# Refining a nanobody against a Caldisericota nucleotidyltransferase domain protein

The target is a polymerase beta nucleotidyltransferase domain-containing protein from Caldisericota.

Target sequence: MEEIKKITKILLKKRFITFAILFGSFATHKAKETSDIDLGIFLKKNLTILDLGELVSELETITKRQIDIVTLNKLYEENPSFAYSIITTGKVLFTKDKNALSEYKTKVFLYYFDFKPTLRLINEAFIKRISEGRIGDRNYTG

Starting nanobody, numbered sequentially along the chain: QVQLVETGGGLVQPGGSLRLSCTASGFTLSRYITTWYRQAPGKQRELVAVIMRRRGYKNYTDSVRGRFTISRDNTKNMVYLQMNSLKPEDTAVYYCNVQGGDSWGQGTQVTVSS

This is the structural model for those sequences.
């Protein structure tokens, strides 16, 4: 999509953005002519409310669509289910730091499992199996 | 000049209701994902409710689901939290903010006690 290429170029130039993820209808190929573009951004530093609004306005001017920007940095603490949805259904537009992206995904999974009581019970059973020595094999996937 | 002002808190009995209001100045709330948080004494600030910009997608922490409703009035630049069936455990200072925002209001105290 040409709009997404324009967004990616603009976001790449922002020194304060480490990585960006496209999510929502554009990432799942369900976008319509009136659909918003949903973006997650991971920041090197906090943006002011006005700086965030300026970024939104810049992207809306270029794409002629409404833009939703989610700041990812604390999202897994604030709303684990939303963060989980973004990383499992979204498309990474770019990352300037592969380790930061990988660590972020790990935190999202950890908080998501901890947030859901049923998933917590499953996670506790898995941890118990590890502590009892039931995990003796290592499976490496490249 | 960016400000968020929370109002509508007070003292209520268990089972009572309150409606909190969040007013923004210096920016337009409807252009952002807006959240309500709360902080009880000695506890960490926790997310209570979130409302997305479009289509009114809403979500809630489990302890308030079915009892609290977040809503937005774009013409007044306001977001609300309707709190029904209040419990002593809901006692906290309530804050609104935009998702990822760096500015906080003073909050509004909600006290639920017999």
């Amino acid at each position: 999509m040409e709009e997404i290429k324009k967004i990616t170029k603009i976001l790449l130039k922002k020194r304060f953005i480490t990585f960006a993820i496209l999510f929502g209808s554009f990432a799942t190929h369900k976008a319509k002519e009136t659909s918003d573009i949903d973006l997650g951004i991971f920041l090197k530093k906090n943006l002011t409310i006005l700086d965030l609004g300026e970024l939104v306005s810049e992207l809306e001017t270029i794409t002629k669509r409404q833009i939703d920007i989610v700041t990812l940095n604390k999202l897994y603490e604030e709303n684990p289910s939303f963060a989980y949805s973004i990383i499992t259904t979204g498309k990474v537009l770019f990352t300037k730091d592969k380790n930061a992206l990988s660590e972020y995904k790990t935190k999202v999974f950890l908080y998501y499992f901890d947030f859901k009581p049923t998933l917590r019970l499953i996670n506790e059973a898995f941890i118990k199996r590890i502590s009892e020595g039931r995990i003796g094999d290592r499976n490496y996937t490249g | 000049q960016v400000q968020l002002v929370e109002t509508g808190g007070g003292l209520v009995q268990p089972g009572g209701s309150l409606r909190l209001s969040c007013t923004a100045s210096g920016f337009t709330l409807s252009r952002y994902i807006t959240t309500w948080y709360r902080q009880a004494p000695g506890k960490q600030r926790e997310l209570v409710a979130v409302i997305m910009r479009r289509r009114g997608y809403k979500n809630y922490t489990d302890s308030v689901r079915g009892r609290f409703t977040i809503s937005r009035d774009n013409t007044k630049n306001m977001v609300y939290l309707q709190m029904n069936s209040l419990k002593p455990e809901d006692t906290a200072v309530y804050y609104c903010n935009v998702q990822g925002g760096d500015s906080w209001g003073q909050g509004t105290q909600v006290t639920v006690s017999s």

All structures and outcomes here are computed predictions, not laboratory measurements.

## Round 1

Does the R31K/Y57R variant retain less affinity than the starting nanobody?

Prediction: No, it should hold more. In CDR1, K31 gives up arginine's salt bridge to target E60 and only grazes V56 and S57. In CDR2, R57 replaces an unengaged tyrosine and forms salt bridges with target D38 and D68. Binder Q99 also gains a hydrogen bond to target T71. The new charge pairing plausibly outweighs the loss, though neither replacement is tested alone. This variant becomes the parent sequence.

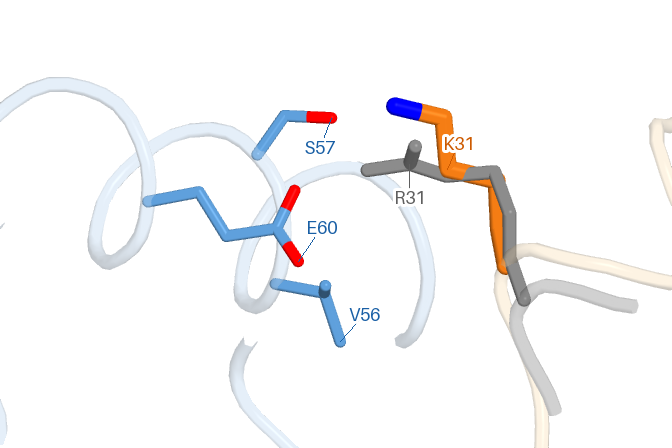
R31K, with the old side chain gray, the new one orange and target V56, S57 and E60 blue. These views use one predicted model apiece and draw its polar contacts as dashes; a bond that most other predictions lack is treated as absent in the text.

## Round 2

Would the G100V variant be preferred over the parent sequence for engaging the target?

Prediction: No, the parent is expected to bind far better. G100 in CDR3 brushes target L47, L52 and T71. The variant cannot be placed reliably on the target, so contacts offer no explanation. Glycine stays.

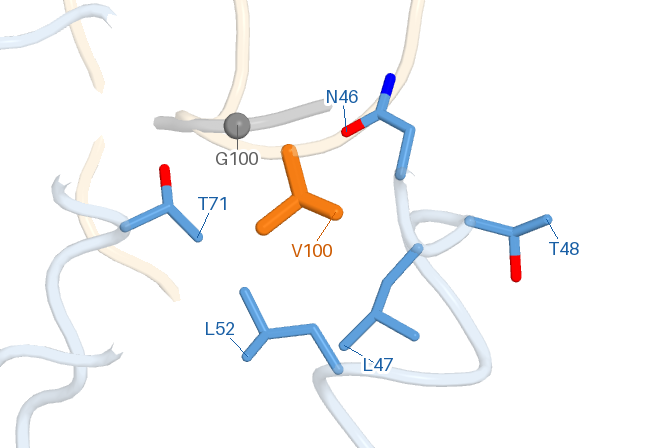
G100V with target L47, L52 and T71.

## Round 3

Could I33V weaken the interaction?

Prediction: Unlikely; it should strengthen it. In CDR1, isoleucine rests against target V70, whereas valine meets both V70 and D68. Binder K31 gains a hydrogen bond to target S57, and the backbone of binder R54 gains one to target D36. The smaller side chain may let the loops settle closer. I33V is kept.

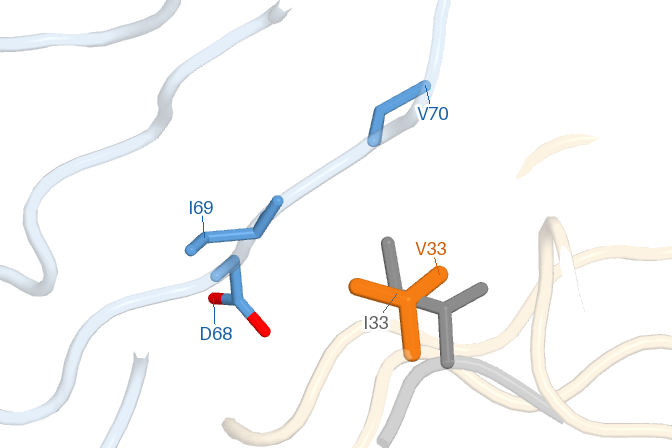
I33V with target D68, I69 and V70.

## Round 4

Following G100V, now alongside V33, how does the binder compare with the parent sequence?

Prediction: Its modelled binding is worse. Where glycine skims target L47 and T71, valine presses against L47, I49 and L52. Binder V2 and Q99 also gain contacts, but R53 loses its packing against target D68. Added hydrophobic contact is evidently not enough, perhaps because CDR3 needs glycine's flexibility. G100 stays.

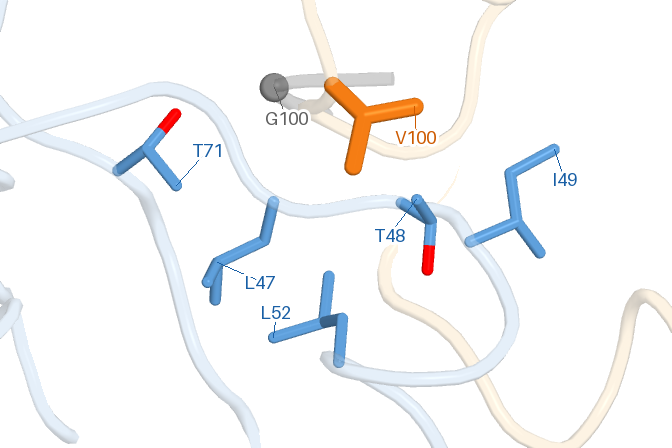
G100V with target L47, I49, L52 and T71.

## Round 5

Is G101V bad news for binding?

Prediction: No, computed binding rises. This CDR3 glycine hardly reaches target I49, while valine packs against it, as binder V2 now does too. Covering that hydrophobic side chain probably outweighs the hydrogen bond lost between binder Q99 and target T71. G101V carries forward.

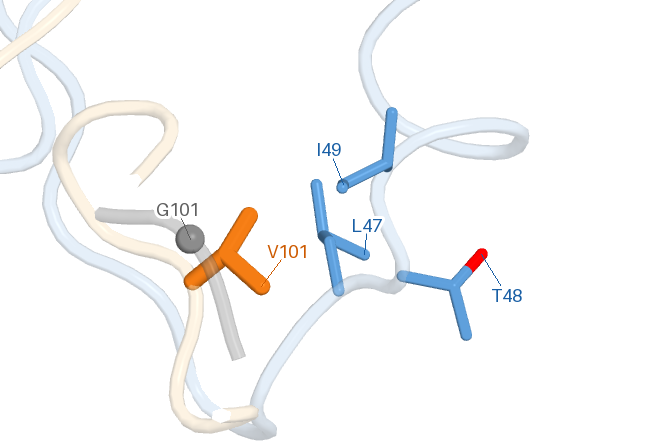
G101V with target L47, T48 and I49.

## Round 6

If T34S/R54S is introduced, does binding go down?

Prediction: No, it should go up. Position 34 in CDR1 has no lasting target contact before or after. In CDR2, R54 simply lies against target D36, whereas S54 adds hydrogen bonds to D36 and Q66. A short polar group may fit better here, although T34S could contribute indirectly. Both replacements are kept.

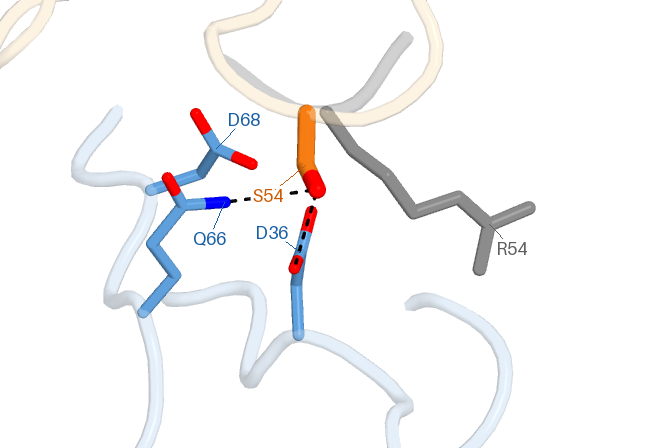
R54S with target D36, Q66 and D68.

## Round 7

Does the R55N/D102L variant retain less affinity than the parent sequence?

Prediction: Yes, it is expected to retain less. Position 55 in CDR2 trades a faint contact with target T34 for one with D36. In CDR3, D102 grazes target N46 and K74, while L102 lies against I49. Binder L47 and V50 gain contacts around target E78, N79 and F82, but binder V2 and F27 lose theirs at the target's I49 and L50 patch, suggesting an unfavorable shift in pose. Neither replacement is kept.

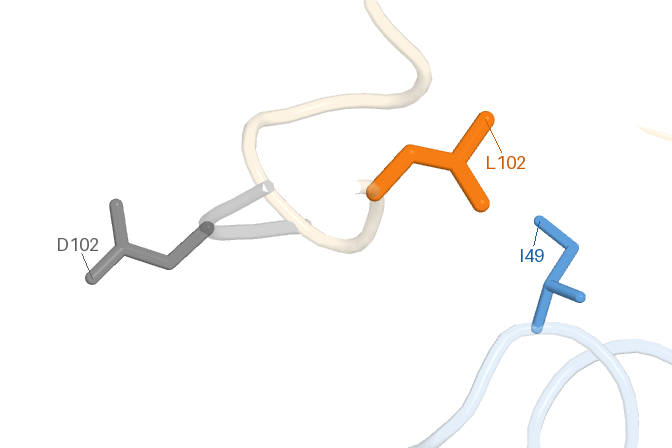
D102L with target I49, the old binder laid onto the new pose.

## Round 8

Would the R55G/N59I variant be preferred over the parent sequence?

Prediction: Yes, it should bind better. In CDR2, G55 gives up only a marginal contact with target T34. I59 exchanges asparagine's hydrogen bond to target N79 for packing against F82, while binder S54 stops packing against target D36. Pairing a hydrophobic side chain with an aromatic ring is a plausible benefit, but the replacements' effects cannot be separated. Both carry forward.

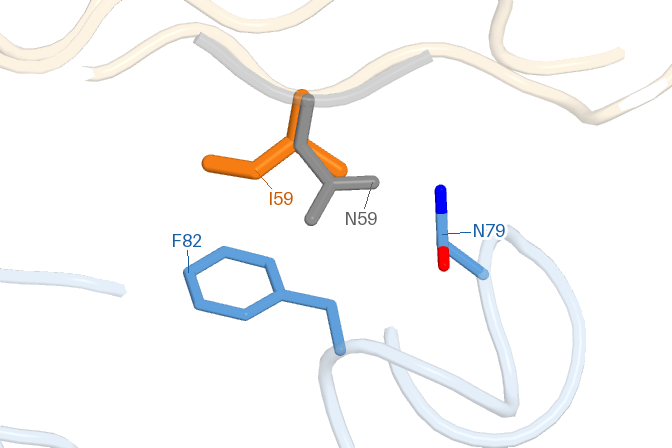
N59I with target N79 and F82.

## Round 9

Could R57G/V101D weaken the interaction?

Prediction: Yes, the modelled interaction weakens. G57 loses the salt bridges to target D38 and D68. D101 still meets target I49, but sets a charge against a hydrophobic surface. Either cost could outweigh the new hydrogen bond from binder D102 to target N46. The parent sequence stands.

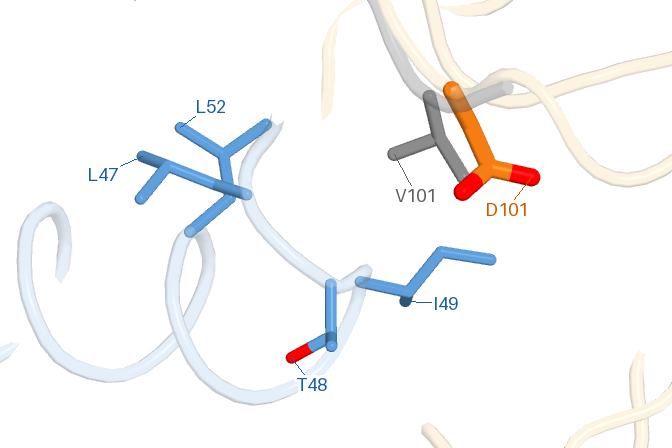
V101D with target L47, I49 and L52.

## Round 10

Following G100N, how does the binder compare with the parent sequence?

Prediction: It is expected to bind worse. Asparagine, like glycine, only brushes target T71, but contacts move elsewhere. Binder L47 and V50 gain interactions around target E78, N79 and F82. Meanwhile, binder Y37 loses its hydrogen bond to target E78, and binder M52 and Q99 lose packing against target V70 and T71, respectively. A side chain here may disturb how the nanobody sits. G100 stays.

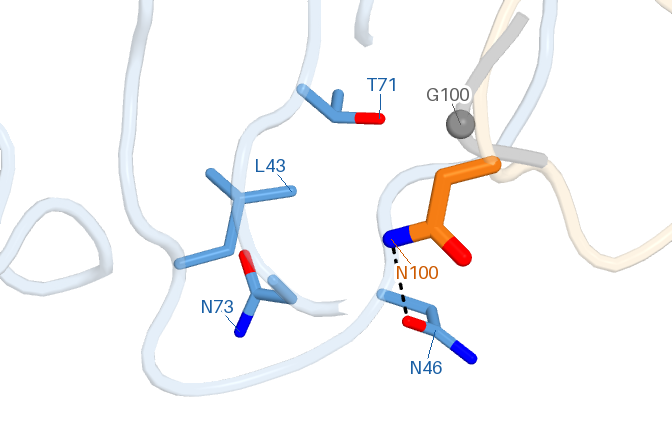
G100N with target N46, T71 and N73.

## Round 11

Is V101T bad news for binding?

Prediction: No, computed binding is about the same. Threonine keeps the contact with target I49, and binder S103 joins in. Threonine resembles valine in size and branching, which suggests that shape matters here and a hydroxyl is tolerated. The parent sequence keeps V101.

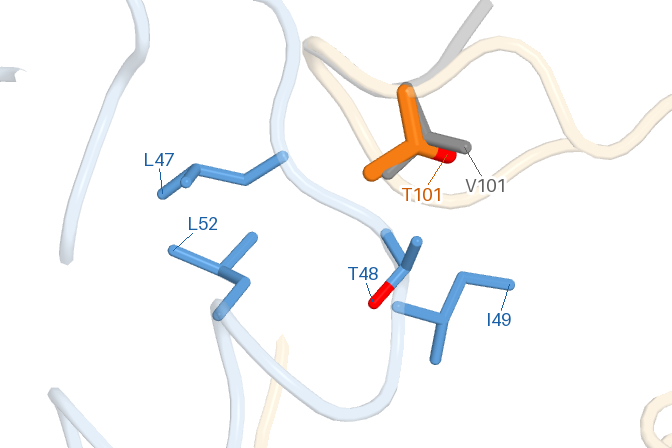
V101T with target T48, I49 and L52.

## Round 12

If V33P/R53Y is introduced, does binding go down?

Prediction: Yes, modelled binding drops sharply. V33 sits against target D68, but P33 only skims D68 and I69. In CDR2, Y53 reduces arginine's salt bridge with target E60 to a hydrogen bond, and loses both the bond to the I67 backbone and the packing against D68. Binder M52 also leaves target F23, though binder S54 gains contacts. Lost charge pairing, proline's rigidity or both may be responsible. Neither replacement is kept.

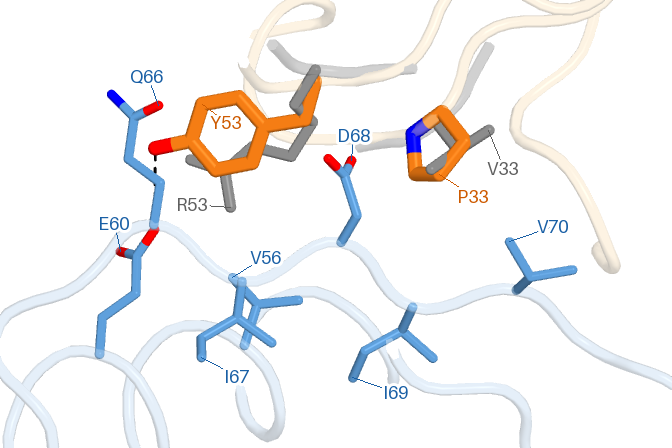
V33P/R53Y with target E60, Q66, I67, D68 and I69.

## Round 13

Does the F27N/S54L variant retain less affinity than the parent sequence?

Prediction: Yes, it should retain far less. In the parent, F27 in CDR1 covers target I49, and S54 hydrogen bonds to target D36. The variant has no dependable pose, so any explanation rests on chemistry: asparagine is a poor match for a hydrophobic patch, and leucine's side chain cannot donate a hydrogen bond. The parent sequence stands.

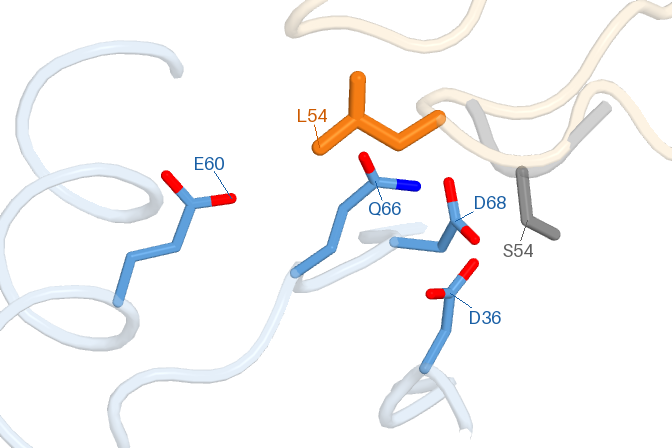
S54L with target D36, Q66 and D68, the variant laid onto the parent's pose.

## Round 14

Would the R53N/S54W variant be preferred over the parent sequence?

Prediction: No, the parent should bind far better. N53 preserves the contacts with target I67 and D68, but loses the E60 salt bridge and the packing against Q66. W54 leans on target Q66 and gives up serine's hydrogen bond to D36. Bulk seems a poor substitute for polar partners on this acidic surface. Both replacements are dropped.

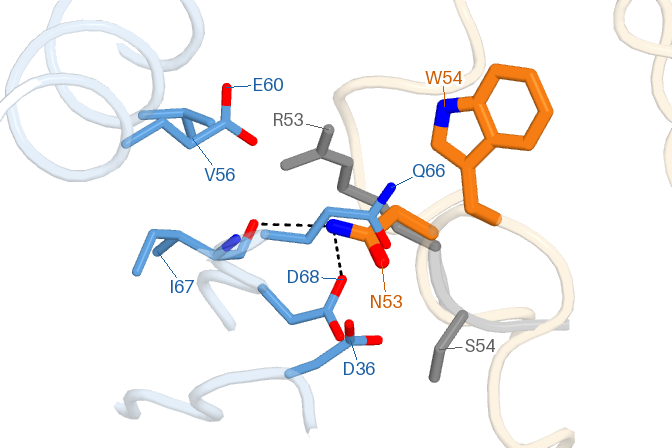
R53N/S54W with target D36, E60, Q66, I67 and D68.

## Round 15

Could F27L/R57L weaken the interaction?

Prediction: Yes, it is expected to weaken it. L27 still rests on target I49, but L57 has no stable contact in place of the salt bridges to target D38 and D68. As in round 9, losing arginine is a likely cost, although the smaller side chain at 27 may also matter. Neither replacement is kept.

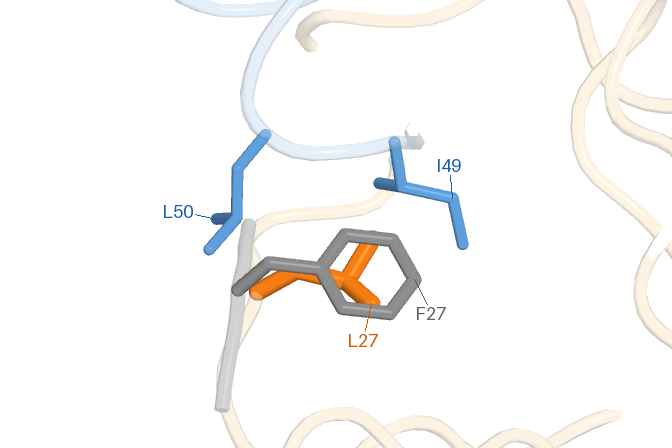
F27L with target I49 and L50.

## What this target wants from a binder

The best design comes from round 8 and carries R31K/I33V/T34S/R54S/R55G/Y57R/N59I/G101V. It has a confidently modelled interface and is predicted to bind far better than the starting nanobody.

Final sequence: QVQLVETGGGLVQPGGSLRLSCTASGFTLSKYVSTWYRQAPGKQRELVAVIMRSGGRKIYTDSVRGRFTISRDNTKNMVYLQMNSLKPEDTAVYYCNVQGVDSWGQGTQVTVSS

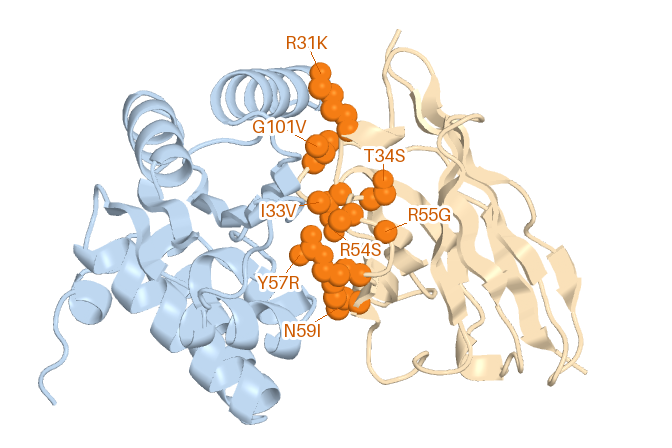
The final complex, with the target pale blue, the binder pale orange and side chains that differ from the start as orange spheres.

Against the target's acidic residues, the predictions favor charged and polar partners in CDR2: arginine at 53 for E60, arginine at 57 for D38 and D68, and a small hydrogen bond donor at 54 for D36.

Around target I49, they favor hydrophobic cover from binder V2, F27, Y32, V98 and a small branched residue at 101, either valine or threonine. Elsewhere, the favored binder has a compact valine at 33, M52 against target F23 and V70, and a hydrophobic residue at 59 against target F82. Binder K31, Y37 and Q99 supply hydrogen bonds to target S57, E78 and the T71 backbone, respectively.

The predictions favor keeping glycine at 100 over valine or asparagine. They also argue against removing the arginine at 53 or 57, or introducing bulk at 54, proline at 33, asparagine at 27, aspartate at 101 or leucine at 102, although these warnings all come from paired replacements.